# Substitutions in a nanobody directed at ribosomal protein uL24

The target is large ribosomal subunit protein uL24: MESGKLLKTKIRVGDNVVVISGASAGKRGKVLAINKEKGRVVVEGVNKRDKYLRPSQANPQGGKVNIEFPIHISNVMYFCDRCKKGTRIGIQVKDNNKTRVCKGCGKSIDK

The starting binder is a nanobody (VHH): EVQLVESGGGLVKPGGSLRLSCAASGFDFEGYRMAWFRQAPGKEREFVSAIDLYGSTTYADSVKGRFTISRDNAKNSLYLQMNSLRAEDTAVYYCAAGIIFFEDIYDPRGYAYWGQGTLVTVSS

Structure prediction before any mutation:
């Protein structure tokens, strides 16, 4: 059984992504968090659902919050605003530094 | 639209105290684990303290007993009371809102929203 210890993704927190499959297909948003062990990602504005909070000292009445739930990272692609679509991420080596680039147009993703 | 804005940083002598604040807006603050991280020059960002949706607190060993995290859900605010400050506490301190589905509270990758940071300098 593969332990999942080498999740290979070039997507980073802060990237703009588009959902390419599932109920949220077509939605775009910023990556808020990535769990590489479980292959999960949280995308701003995507897969928001209610979570019910039990009563506690911090919230004596309990409550309900509407927050983004994780989706599988295979359901997203980097969204390139120049290409106006989901694209693959490439790696460019320059002066011994690796930078991420859009494979559709060559634009640098890092900054 | 989401913002976390830290304040309260500054220059302080060893043994002194500072209180950091983080004002949050644009999300359901009460549904998030809130945390402080810090980053000294040339070092990786490191966990300082967290407080969950239920008020339970966790501290890095290096700050336990000196720092106190608290939250005020009515004001959408997170606080860090820092006492007995040492030179090694010098860093930029970041407020962060954590995704409750990521169990490793020490990993910055489980935090959805971040402030720009406030500088704390502990020097004589």
């Amino acid at each position: 059984m593969e332990s999942g210890k080498l999740l290979k993704t070039k997507i980073r927190v802060g990237d703009n992504v588009v959902v390419i499959s599932g109920a949220s297909a077509g939605k775009r948003g910023k990556v808020l968090a990535i769990n590489k062990e479980k292959g999960r990602v949280v995308v701003e504005g995507v897969n928001k659902r209610d979570k019910y909070l039990r009563p506690s000292q911090a919230n004596p009445q309990g409550g309900k919050v509407n927050i983004e739930f994780p989706i599988h990272i295979s359901n997203v692609m980097y969204f390139c605003d120049r290409c106006k679509k989901g694209t693959r991420i490439g790696i460019q080596v320059k002066d011994n530094n690796k930078t991420r680039v859009c494979k559709g147009c060559g634009k640098s993703i890092d900054k | 639209e989401v913002q976390l804005v830290e304040s309260g940083g500054g220059l302080v002598k060893p043994g002194g105290s500072l209180r950091l604040s983080c004002a949050a807006s644009g999300f359901d603050f009460e549904g998030y684990r809130m945390a402080w991280f810090r980053q000294a020059p040339g070092k990786e960002r490191e966990f300082v303290s967290a407080i969950d949706l239920y008020g339970s607190t966790t501290y890095a060993d290096s700050v336990k007993g000196r720092f106190t995290i608290s939250r005020d859900n009515a004001k959408n605010s997170l606080y860090l009371q820092m006492n007995s400050l040492r030179a090694e506490d010098t860093a930029v301190y970041y407020c962060a809102a954590g995704i409750i589905f990521f169990e490793d509270i020490y990993d910055p990758r489980g935090y959805a929203y971040w402030g720009q940071g406030t500088l704390v300098t502990v020097s004589s």

All structures and outcomes described here are computational predictions, and none comes from an experiment. Residues are numbered sequentially along each chain, not by an antibody scheme.

The site consists of target strands and neighboring loops. The binder's third complementarity-determining region (CDR3) covers a largely nonpolar surface that includes target L32, A33, V42, I67, F69 and P70. CDR1 lies against target V65 and N66, while CDR2 meets the loop bearing target R54 and S56. Each candidate is made from, and compared with, the best design so far, called the reference. Initially this is the starting binder.

1. The CDR2 pair L53N/Y54R is predicted to diminish binding. In the reference, binder L53 only grazes the target, while Y54 rests against target R54 and S56. The candidate cannot be placed reliably, so its contacts are unknown. Trading an aromatic ring for a positive charge beside target R54 may be unfavorable, but the effects of the two substitutions cannot be separated.

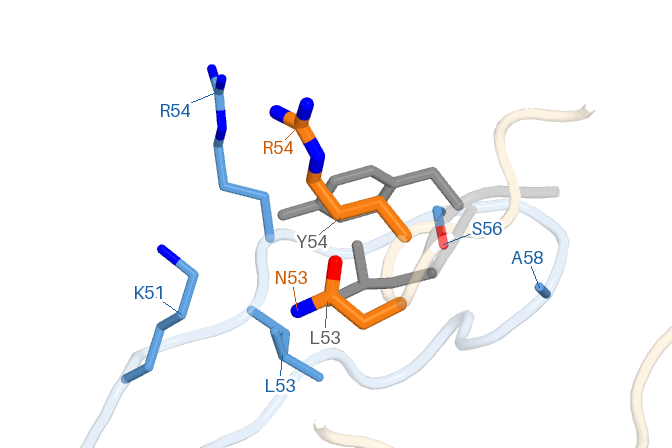
L53N/Y54R near target K51, L53, R54, S56 and A58, with old side chains in gray, new ones in orange and target residues in blue. The close-ups each come from a single predicted structure, whose polar contacts are dashed; the description keeps to bonds found in a majority of the models.

2. L53G, in CDR2, is predicted to be tolerated, with no gain to justify changing the reference. The binder's leucine makes only glancing contact with target L53, S56, A58 and N59, which suggests that it contributes little. The candidate's bound position is uncertain, however, so this reading is tentative.

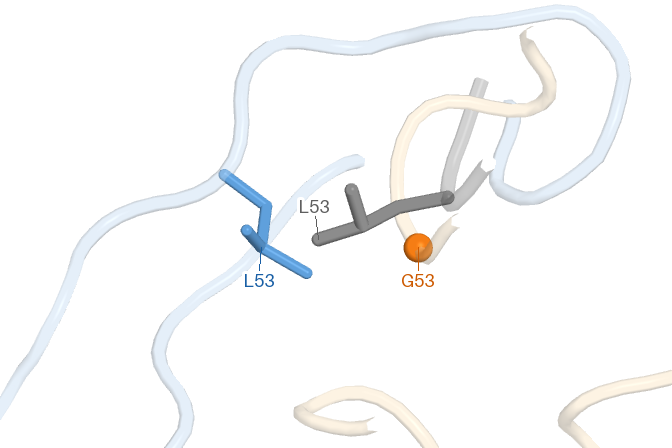
Binder substitution L53G beside the target's own L53.

3. With G31M in CDR1, predicted binding is weaker. Binder G31 lies just within reach of target V65 and I67. Methionine might seem a good partner for these nonpolar residues, yet no dependable complex emerges. There may be too little room for it, or the loop may need glycine's backbone freedom.

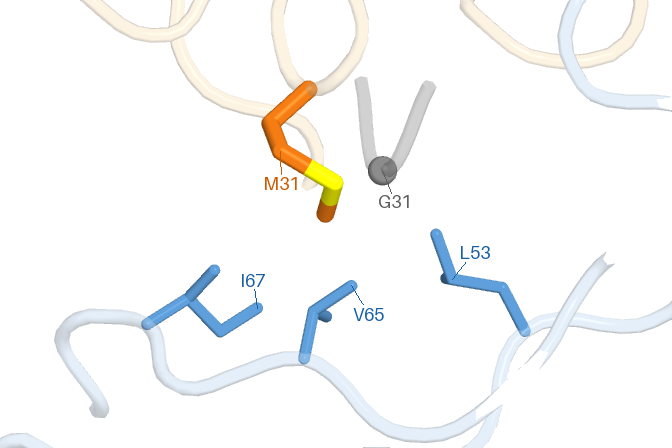
G31M with target L53, V65 and I67.

4. A112R, in CDR3, is predicted to be damaging. The alanine's methyl group sits against target L32, whereas the arginine candidate has no well-defined placement. A long, charged side chain is probably a poor replacement at this small hydrophobic contact.

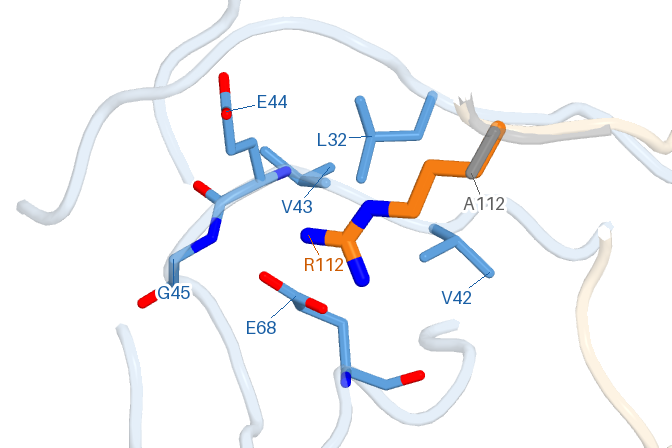
A112R laid onto the reference pose, near target L32, V42, E44 and E68.

5. D28W/R109I, spanning CDR1 and CDR3, is inferior by the score. Binder D28 touches target V65 and forms a hydrogen bond to the backbone of N66, while binder R109 is near the like-charged target K36. The new contacts are unresolved. Isoleucine should remove any repulsion, but tryptophan cannot accept a hydrogen bond as aspartate does. That loss may dominate, although either substitution could be responsible.

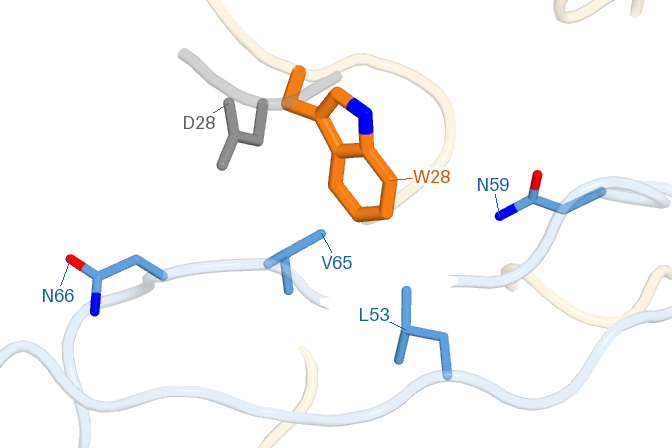
D28W with target L53, N59, V65 and N66.

6. Y54L, in CDR2, is predicted to weaken binding. It removes the ring that lies against target R54 and S56, and the modelled complex is unreliable. Leucine adds no charge, so repulsion cannot explain this result. Together with candidate 1, it suggests that tyrosine's flat ring and polar tip suit this polar loop.

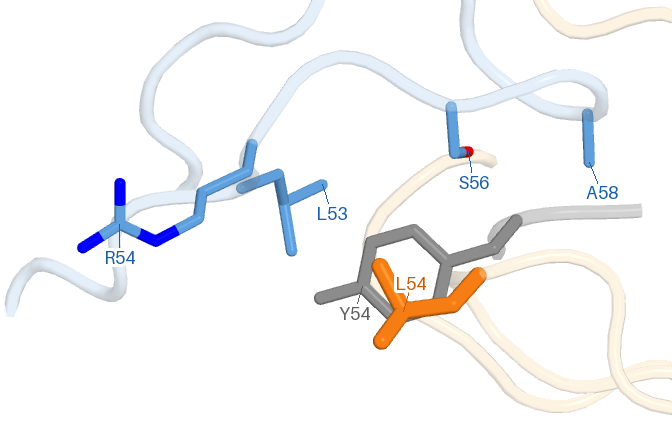
Y54L with target L53, R54, S56 and A58.

7. The CDR3 substitution F101S is predicted to diminish binding. Binder F101 nestles against target I67, F69 and P70, a distinctly hydrophobic patch. With serine, no trustworthy arrangement is found. A small polar side chain would presumably leave uncovered much of the surface that phenylalanine shields from water.

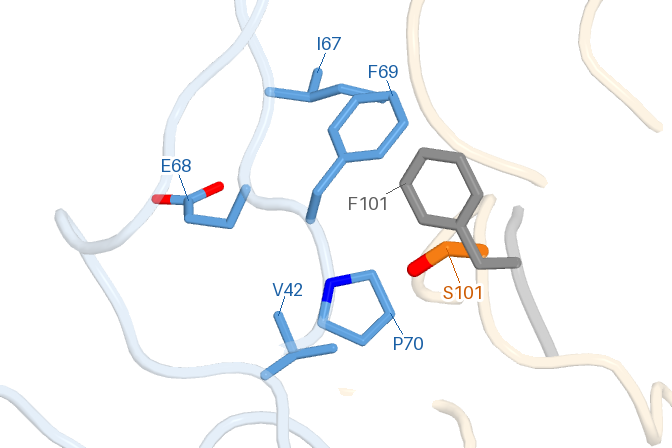
F101S with target V42, I67, E68, F69 and P70.

8. Predicted binding is weaker with Y111E in CDR3. The tyrosine only brushes target L32 and the candidate's placement is uncertain, so direct contacts explain little. An aromatic residue here may help support the binder's own loop in a way that glutamate cannot.

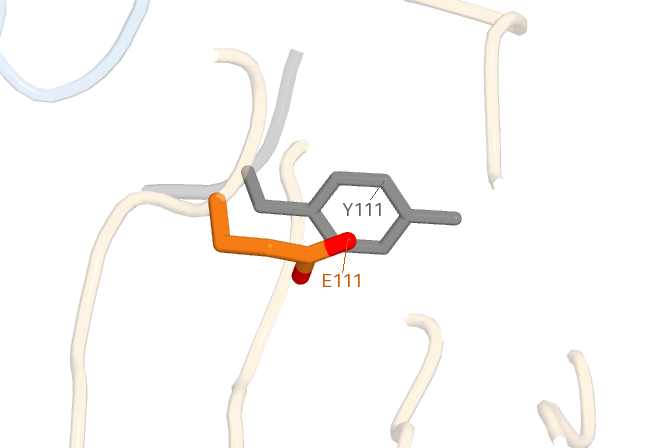
Y111E, with no target residue close enough to be drawn.

9. G31Y, in CDR1, is predicted to be damaging. A bulky ring is introduced where glycine skims target V65 and I67, and no clear binding geometry results. Tyrosine and methionine differ chemically but fare alike, which points to size or backbone conformation as the constraint.

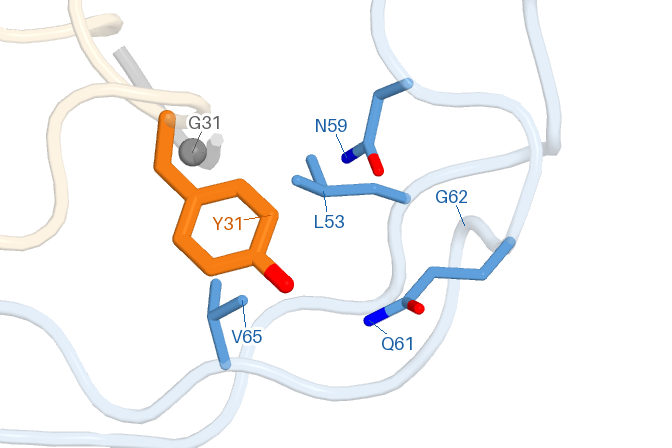
G31Y with target L53, N59, Q61, G62 and V65.

10. I100G, in CDR3, leaves predicted binding about the same. The isoleucine lies against target K51 and I67, whereas glycine keeps no consistent contact. A large side chain therefore seems dispensable here, despite its place in the interface. The starting binder remains the reference.

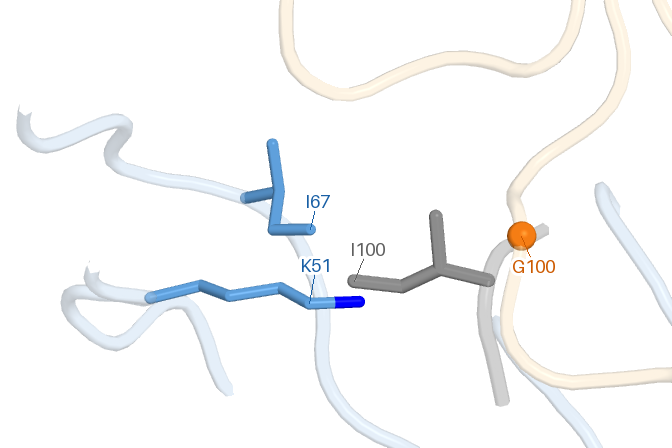
I100G with target K51 and I67.

11. The CDR3 pair I100V/Y111W is predicted to boost binding greatly. Valine, one carbon smaller than isoleucine, keeps the contact with target K51 and gives up I67. Binder W111 grazes target V13, where tyrosine grazed L32, and binder I99 gains contact with target E68. The loop may be seated better overall, but neither substitution can be credited alone. Both are carried forward in the new reference.

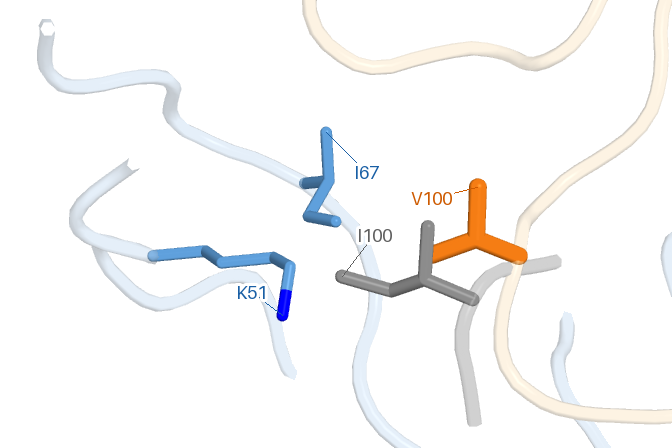
I100V with target K51 and I67.

12. G31M, now made in the CDR1 of the new reference, is predicted to weaken binding sharply. Glycine still lies at the edge of target V65 and I67, and methionine again leaves the complex ill defined. The CDR3 changes evidently do not relieve the constraint at this position.

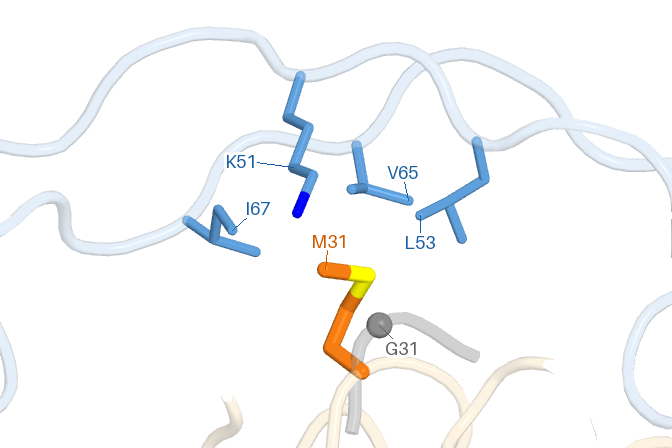
G31M with target K51, L53, V65 and I67.

13. Y32N, in CDR1, is far inferior by the score. Binder Y32 touches target L32, I67 and E68 only lightly, and the asparagine candidate cannot be positioned with confidence. Such slight contacts do not account for so large an effect. The ring may help brace the binding loops.

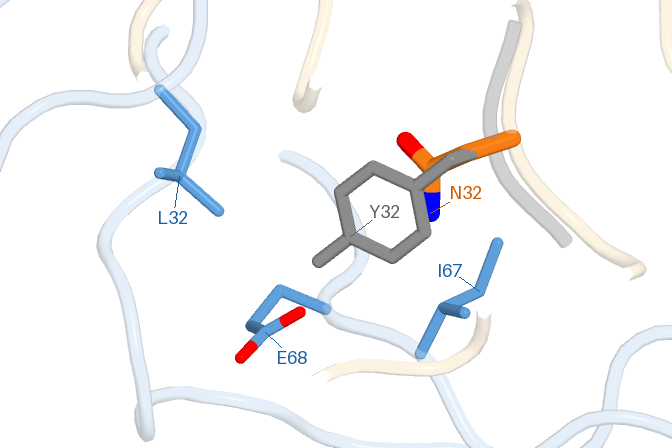
Y32N laid onto the reference pose, near target L32, I67 and E68.

14. G110S, in CDR3, is predicted to be advantageous. Serine, like glycine, makes only marginal contact with target V13 and L32. Elsewhere, binder F102 gains contact with target R40 and P70, while the backbone of binder A112 loses a hydrogen bond to target K30. Serine restricts the backbone more than glycine does, so it may act through the shape of the loop. This candidate becomes the reference.

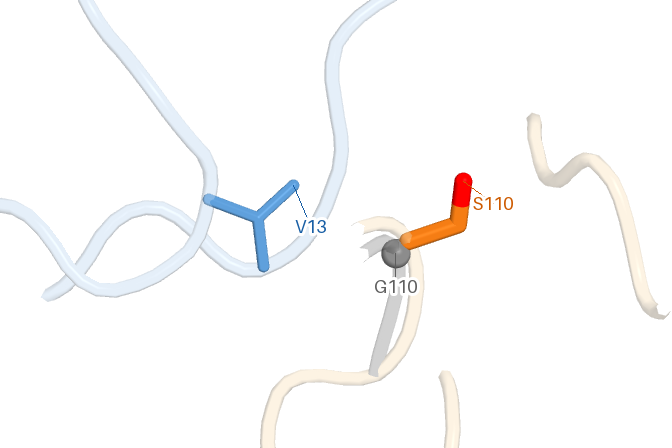
G110S beside target V13.

15. With F102L in CDR3, predicted binding is stronger. The phenylalanine spreads across target A33, I34, N35, R40, V42 and P70, whereas leucine scarcely reaches A33. Binder L53 also loses its packing against target L53. However, binder E103 now settles against target N35 and forms a hydrogen bond with it. The smaller side chain may make room for this polar pairing, and F102L is retained in the reference.

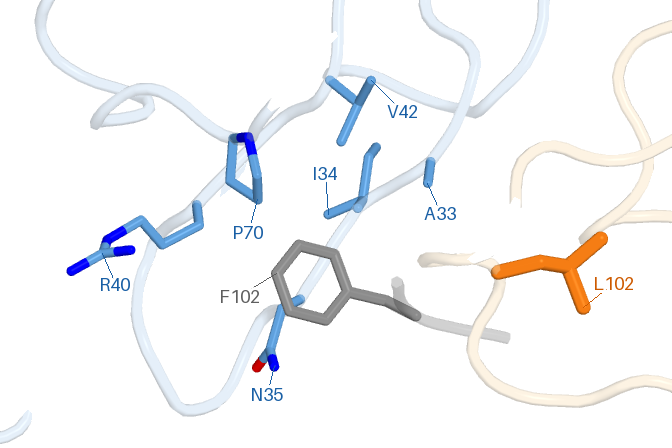
F102L with target A33, I34, N35, R40, V42 and P70.

16. S110D, in CDR3, is predicted to be tolerated. Aspartate keeps serine's faint contact with target V13 and L32, although binder I99 loses contact with target I67. The similar outcomes of a neutral and a charged residue fit a role in loop shape more than in recognition. The reference keeps serine.

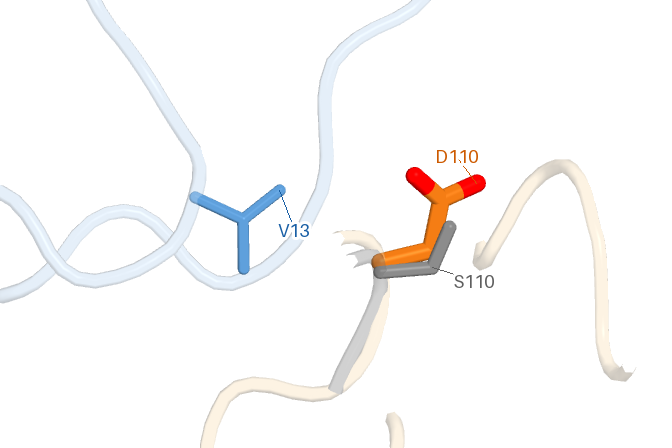
S110D beside target V13.

17. E30W/W111L, spanning CDR1 and CDR3, is predicted to diminish binding. Binder E30 rests on target V65, and tryptophan extends this contact to target L53, N59, G62 and G63. At binder position 111, leucine grazes target V13 as tryptophan did. Binder F101 gains contact with target I67, while Y113 loses target K30. Loss of the aromatic ring at 111 may be the cost, in keeping with candidate 8, but E30W could also contribute. A broader footprint does not ensure a better prediction.

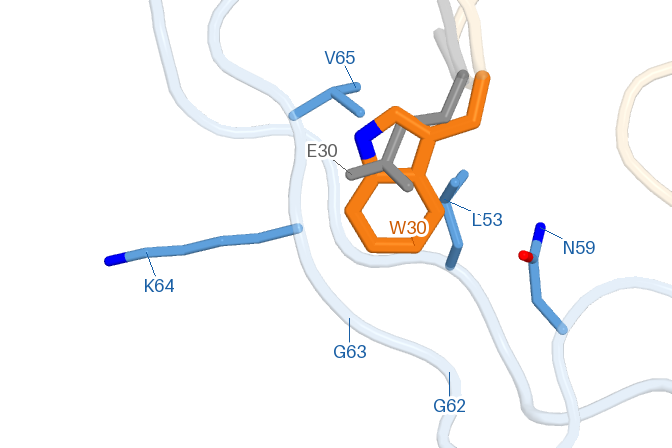
E30W with target L53, N59, G62, G63, K64 and V65.

18. I99K, in CDR3, is predicted to be severely damaging. Binder I99 fits among target L32, V42, I67 and E68, and the lysine candidate has no credible bound arrangement. Although target E68 offers an opposite charge, the other neighbors are hydrophobic. The cost of burying a charge among them probably exceeds any benefit from a salt bridge.

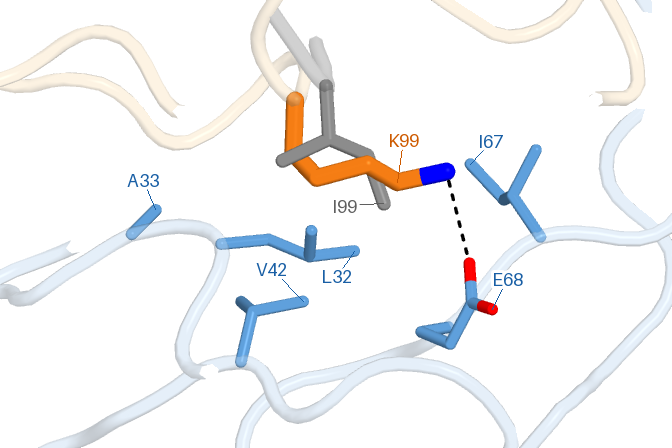
I99K with target L32, A33, V42, I67 and E68.

19. With D28Y in CDR1, predicted binding is much weaker. Tyrosine lies against target V65 as aspartate does, but binder E30 loses its own contact with that valine. This modest change hardly explains the size of the effect. Considered with candidate 5, it suggests that a short acidic residue suits this position better than a large aromatic one.

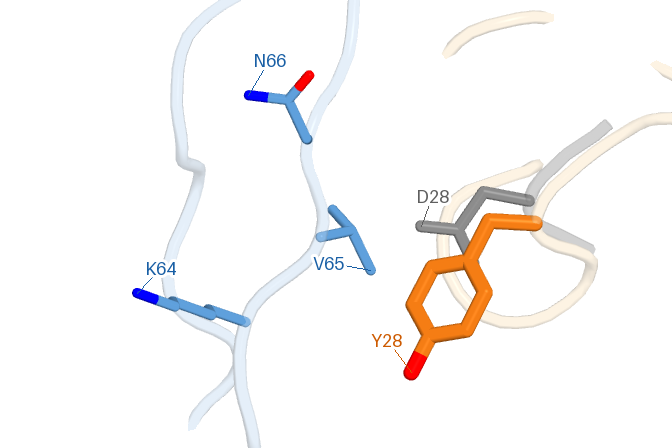
D28Y with target K64, V65 and N66.

The best design is candidate 15, which carries I100V/F102L/G110S/Y111W, all in CDR3. Its predicted binding is far stronger than that of the starting binder, and its interface is modelled with confidence.

Its sequence is: EVQLVESGGGLVKPGGSLRLSCAASGFDFEGYRMAWFRQAPGKEREFVSAIDLYGSTTYADSVKGRFTISRDNAKNSLYLQMNSLRAEDTAVYYCAAGIVFLEDIYDPRSWAYWGQGTLVTVSS

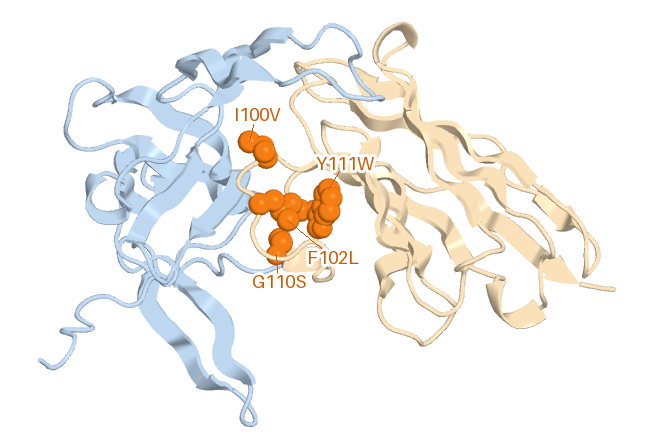
The whole final complex, with the target in pale blue, the binder in pale orange and the side chains that differ from the start as orange spheres.

Against this target, the predictions favor a CDR3 that presents hydrophobic side chains to the nonpolar surface. Binder I99 supplies an aliphatic group among target L32, V42, I67 and E68, binder F101 an aromatic ring against target V42, F69 and P70, and binder A112 a small group against target L32. Around this core, binder E103 and Y113 form hydrogen bonds with target N35 and E44 respectively, though neither is tested by substitution. Binder D28 and E30 lie on target V65, and tyrosine is the preferred residue of those tried at binder position 54, against target L53, R54 and S56.

Binder positions with little direct contact also matter. The predictions favor glycine at 31, tyrosine at 32, leucine over phenylalanine at 102, serine or aspartate at 110, and valine at 100 together with tryptophan at 111. They disfavor a positive charge at 99 or 112, a small polar residue at 101, glutamate at 111, and bulky side chains at 28 or 31.